Side-chain requirements of a minibinder against a UpxY family antiterminator

The site on this target, a UpxY family transcription antiterminator from Calditrichota (possibly a single domain of it), posed a problem of mixed chemistry. A binder had to cover aromatic and aliphatic side chains spread over helices, strands and loops, while accommodating the polar groups among them. The starting design was a helical minibinder of 73 residues that made contact mainly through its first two helices.

Target sequence: MEKWYVLYTRPRHEKKVRDGLIEKNIEVFLPLLTKTLVYKNRKKKSEVPLFNSYLFARFDYKNRFTILETHGVIKLVNFKGVPGVVPEWQIESLRKMLENPESLMLESYFKQGDLVEVVQGPFKGMRGTVVNRKGETRLLITIDGIMQTVSVEIDADNVEAVKQEMPA

Starting binder: SAYAKFLAFLYNHIKNSEVRMYMFYAFNFGVENGLTEEKRKEYEKVLREEFGLSDEEIKKFMEILDEAVKEKQ

Computed backbone of the complex, before any changes:
Amino acid sequence: MEKWYVLYTRPRHEKKVRDGLIEKNIEVFLPLLTKTLVYKNRKKKSEVPLFNSYLFARFDYKNRFTILETHGVIKLVNFKGVPGVVPEWQIESLRKMLENPESLMLESYFKQGDLVEVVQGPFKGMRGTVVNRKGETRLLITIDGIMQTVSVEIDADNVEAVKQEMPA
Amino acid sequence: SAYAKFLAFLYNHIKNSEVRMYMFYAFNFGVENGLTEEKRKEYEKVLREEFGLSDEEIKKFMEILDEAVKEKQ
């Protein structure tokens, strides 16, 4: 029976191993986290492995030598002498979370009462307080102006958390 | 969700990928099978003694894992 196993690879060979295994018709999953970098007012996306030197491959254990012969594969990861098996649902859960990392950041970073600063859009540079979430990717925030307070719904990608401690 | 907290914890606080992978395995095992006191002590010992994590890091991970196991029930 085919199961998901964990492979350890040479440094910076994760994608090379993935491609080599795909050529052998082996199902693979390399968890990548996409970072957005801003350079000269341009966004550049960079994909980095969540687990450097690791990836997942689905195969029958009796065929493991075909995997181990693949260039860049160092070993099959064991825990306490038993090959590490990852349940299918865990692979799918990780895949879904990594396809939408903004939802992961919202789950972690923004809650009612948090102080945020708007970093893009018409309210750029203003600070506000999170009132609540509006779905998975948007926030309702209150921005205190000089003469009035307004509530706005804004994309979570357009704000950053403000640290609670004052600068020294 | 506990899974989201776990991934955020790994991303923000654990830089060593071997530790990340061990934690991923321990997390998955705990969610699948529950967390006995024997397994808890095993994970804490390995994280402290083999990987050199601080008591604070270990405590945070175990809290997230406990939360995940509770959510499965």

All structures and binding effects described here were computed, and none was measured. Each mutant was made from, and compared with, the best design so far, termed the incumbent.

1. Mutation of Y to I at position 11, in helix 1, improved predicted binding. The tyrosine had lain against target L33 and K35, whereas isoleucine kept L33 and met L104 instead. A compact aliphatic group probably suited these leucines better than a long phenol. Binder N12 also gained contact with target Y109, and the mutant became the incumbent.

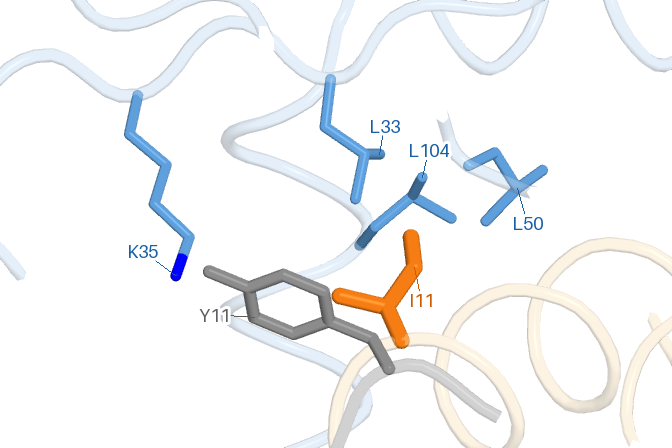
Y to I at binder position 11 near target L33, K35 and L104, with the old side chain gray, the new one orange and target residues blue. Dashes in these pictures mark polar contacts in a single prediction; the text goes by what most predictions agree on, which may be fewer bonds.

2. Combining N to Y at position 12 with N to S at position 28 was predicted to be beneficial. In helix 1, position 12 exchanged a hydrogen bond to target Y109 for packing against S108 and A156, while binder H13 took up contact with Y109. In helix 2, where asparagine had rested against target Q90, serine hydrogen-bonded to it and touched P87. Both mutations were carried forward, although their contributions could not be separated.

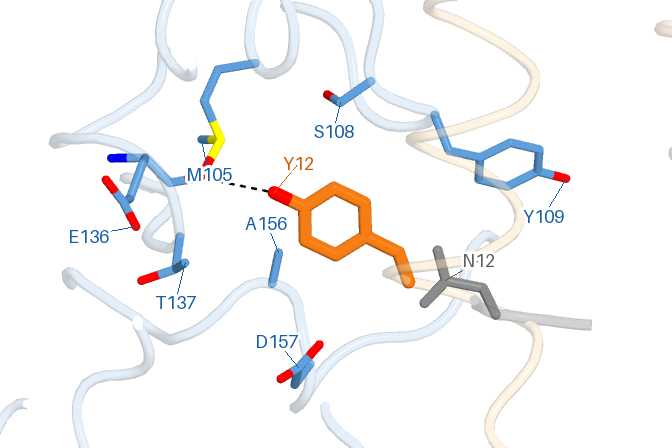
N to Y at position 12, with target S108, Y109 and A156.

3. Predicted binding was essentially unchanged by S to T at position 17, in helix 2. Threonine preserved the contacts with target F51, N52 and Y54 but lost the hydrogen bond to the N52 backbone. A new hydrogen bond from binder E18 to target Y54 may have compensated. The incumbent stood.

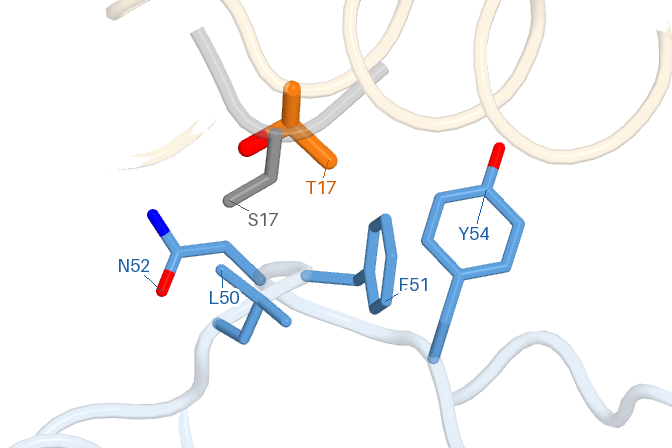
S to T at position 17, with target F51, N52 and Y54.

4. Replacement of E with Y at position 18, also in helix 2, was predicted to diminish binding. Both side chains only grazed target Y54, so the contacts did not explain the loss. Glutamate was retained.

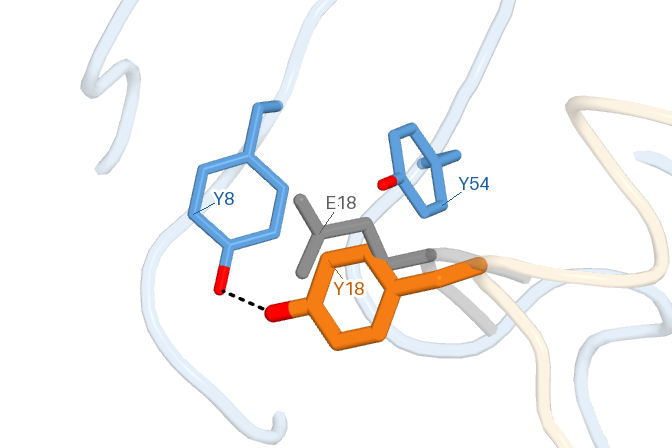
E to Y at position 18, with target Y8 and Y54.

5. Pairing Y to N at position 12 with M to F at position 21 was predicted to be neutral. Asparagine gave up the tyrosine's packing and merely brushed target L104 and S108. In helix 2, methionine had reached target V6, F51, Y54 and F56, and phenylalanine kept all but F56. The binder shifted on the target, and opposing effects may have cancelled. Neither mutation was adopted.

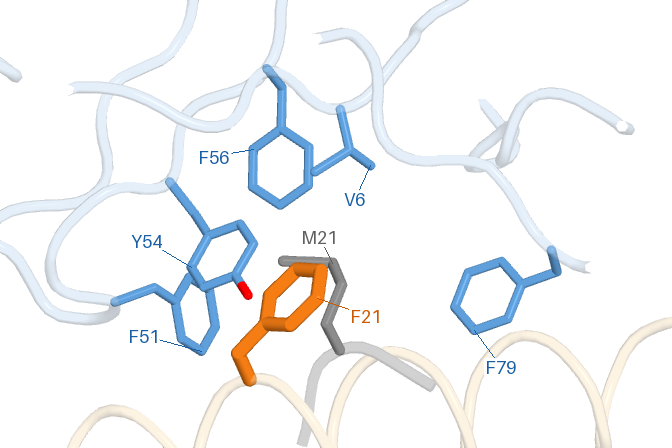
M to F at position 21, with target V6, F51, Y54 and F56.

6. Mutation of F to S at position 27, in helix 2, reduced predicted binding. The ring had only skimmed target W89 and Q90, and serine added a hydrogen bond to Q90. However, binder Y3 and A4 lost contact with target L94 and M97, respectively, suggesting that the phenylalanine helped to hold the binder's helices in place. It was kept.

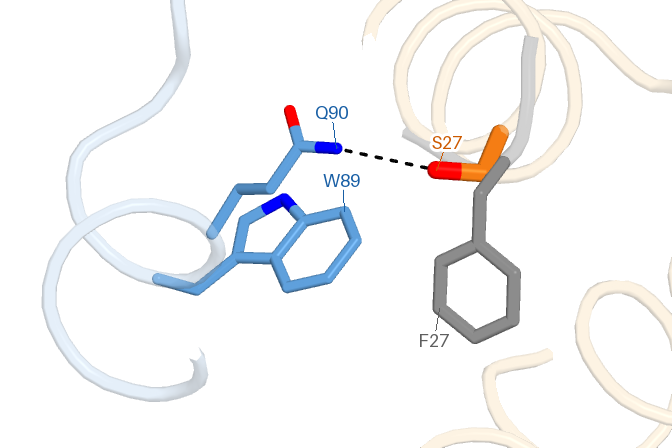
F to S at position 27, with target W89 and Q90.

7. The mutation S to D at position 28 was predicted to be strongly deleterious. Serine had fitted against target P87 and hydrogen-bonded to Q90, but the aspartate mutant could not be placed reliably on the target. Since neutral asparagine had been accommodated here earlier, partial burial of a charge was a plausible cause. The incumbent remained.

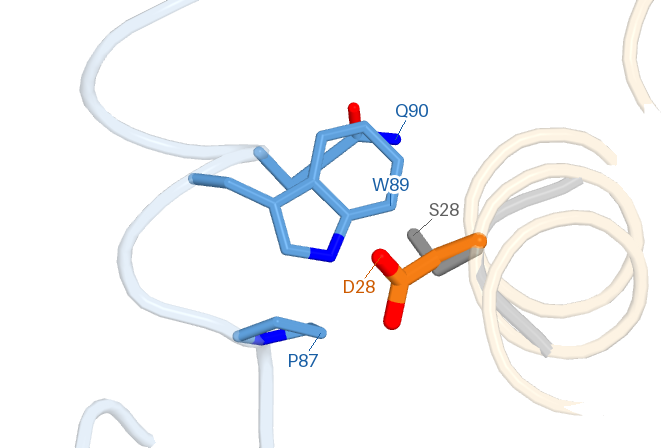
S to D at position 28, laid onto the earlier design's pose, with target P87, W89 and Q90.

8. Together, R to Y at position 20 and M to L at position 21 greatly reduced predicted binding. Tyrosine still lay against target L50 and F51 but lacked the arginine's hydrogen bond to the L50 backbone. Leucine, branched and shorter than methionine, missed target F56, and binder Y3 also lost packing against the target helix. Either mutation could have been responsible, and both were discarded.

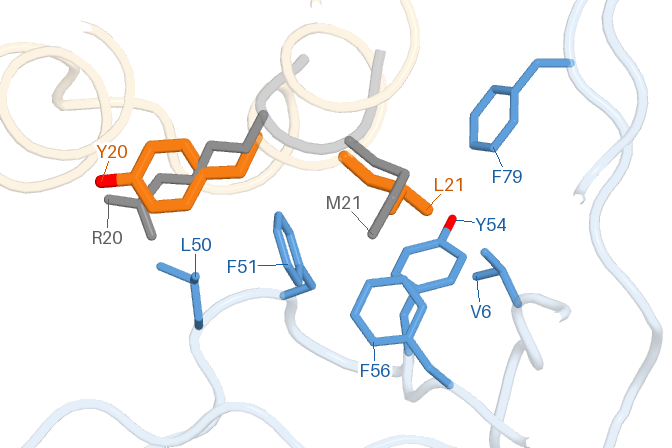
R to Y at position 20 and M to L at position 21, with target L50, F51, Y54 and F56.

9. A mutant carrying K to R at position 15 and M to Q at position 21 was predicted to diminish binding sharply. No dependable arrangement of the complex emerged. The lysine, in a loop, had made no persistent target contact, whereas glutamine would have brought a polar amide to the hydrophobic patch around target F51 and F56. The latter seemed the likelier cause, though it was not tested alone. Neither was kept.

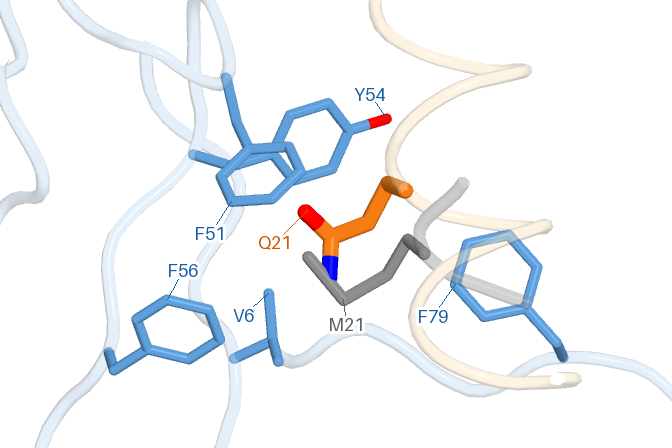
M to Q at position 21, with target V6, F51, Y54 and F56.

10. Predicted binding was reduced by E to I at position 32 combined with V to T at position 46. In helix 2, isoleucine still touched target P87 but could not replace the glutamate's hydrogen bond to W89. Position 46, in helix 3, went from no stable contact to a marginal one with target K80. The lost hydrogen bond may have mattered more, and the incumbent was retained.

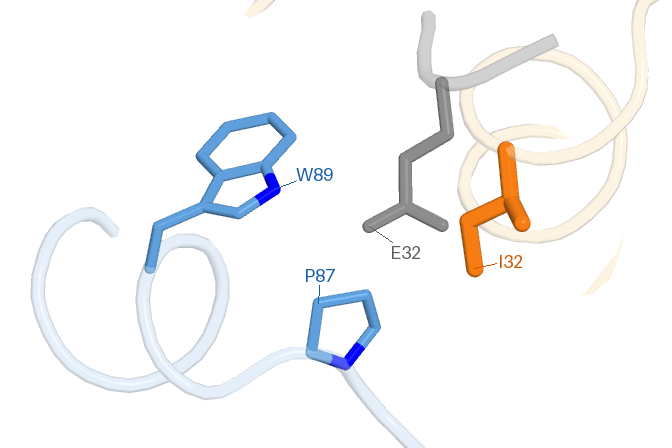
E to I at position 32, with target P87 and W89.

11. Shortening L to V at position 7, in helix 1, was predicted to be deleterious. Valine maintained contact with target L94 and M97 and added L104, but binder S17 lost target F51 and Y54, and binder M21 lost F56. The smaller residue may have drawn helix 1 inward at the expense of helix 2. Leucine stayed.

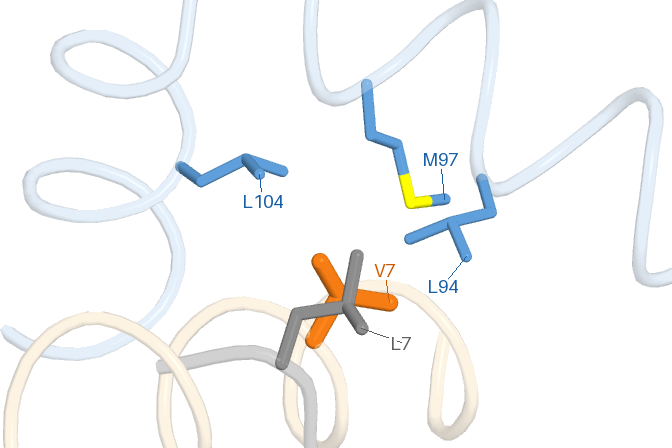
L to V at position 7, with target L94, M97 and L104.

12. Mutation of Y to F at position 3, in helix 1, was predicted to boost binding. The ring still lay along target W89, Q90, S93, L94 and M97, although the tyrosine's hydrogen bonds to Q90 and the L94 backbone disappeared. Those bonds perhaps had not repaid the cost of burying a hydroxyl. The backbone of binder F24 gained a hydrogen bond to target Q90, and this mutant became the incumbent.

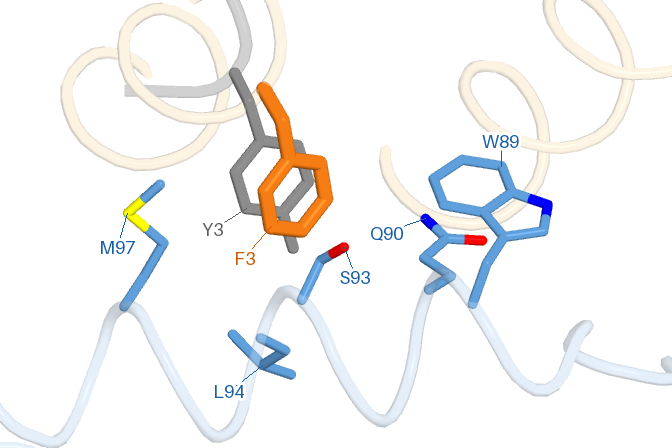
Y to F at position 3, with target W89, Q90, S93, L94 and M97.

13. Changing I to Y at position 11 reduced predicted binding. Tyrosine kept target L33 and regained K35, while binder R20 lost its packing against target L50 and binder K39 approached the like-charged target K80. The result agreed with the first mutant in favoring isoleucine, which was retained.

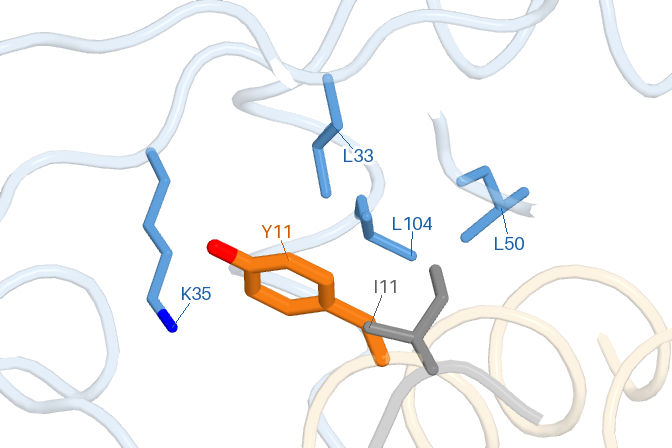
I to Y at position 11, with target L33, K35 and L50.

14. The mutation E to Q at position 32 was predicted to be severely deleterious. Like isoleucine, glutamine kept contact with target P87 but made no hydrogen bond to W89. Binder F27 also lost W89, and binder M21 lost target F56. A carboxylate probably accepted the indole NH better than an amide, although this did not explain why the loss exceeded that of the isoleucine-containing mutant. Glutamate stayed.

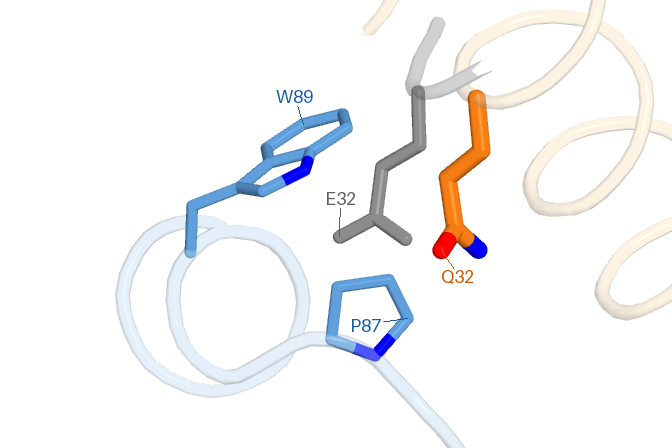
E to Q at position 32, with target P87 and W89.

15. Enlarging Y to W at position 25, in helix 2, improved predicted binding. Tyrosine had touched only target F79, whereas the indole extended to V82 and G84, and binder M21 and Y22 also gained contact with F79. Fuller coverage of this loop apparently outweighed the loss of a salt bridge between binder E42 and target K80. The mutation was adopted.

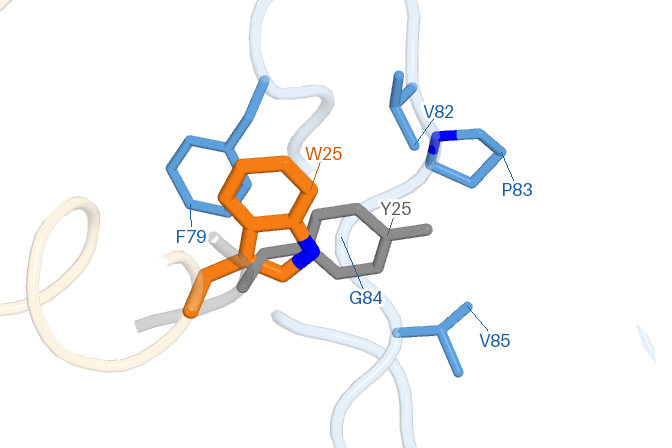
Y to W at position 25, with target F79, V82 and G84.

The best design overall was the resulting incumbent, which carried F3, I11, Y12, W25 and S28. Its interface was modelled with confidence, and its predicted binding was greatly improved over the start.

Final binder: SAFAKFLAFLIYHIKNSEVRMYMFWAFSFGVENGLTEEKRKEYEKVLREEFGLSDEEIKKFMEILDEAVKEKQ

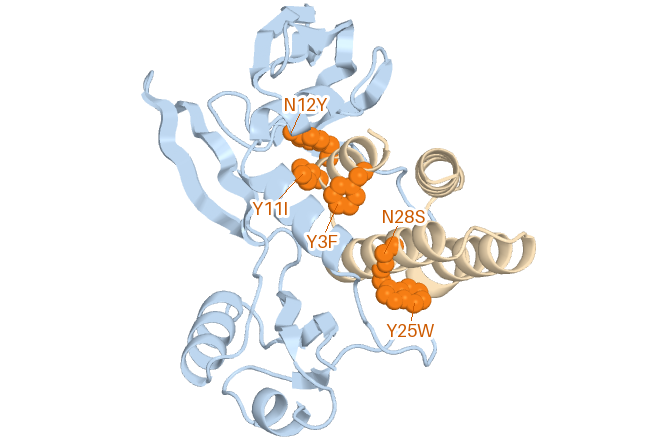
The final complex, with the target pale blue, the binder pale orange and side chains that differ from the start as orange spheres.

The predictions favored a hydrophobic center with precisely placed polar groups at its edge. In binder helix 1, they preferred phenylalanine at 3 and leucine at 7 against target L94 and M97, and isoleucine at 11 against L33. In helix 2, binder M21 and F24 covered target F51 and F56, with tryptophan at 25 over the F79 loop. The favored polar residues were a carboxylate at binder position 32 for target W89 and a small neutral residue at 28 for Q90, while binder R20 bonded to the target backbone. Evidence for positions 12, 20 and 21, and for serine over asparagine at 28, came only from paired mutations. The predictions argued against tyrosine at 3, 11 or 18, shortening L7 or F27, aspartate at 28, neutralizing E32 and, less certainly, a polar residue at 21.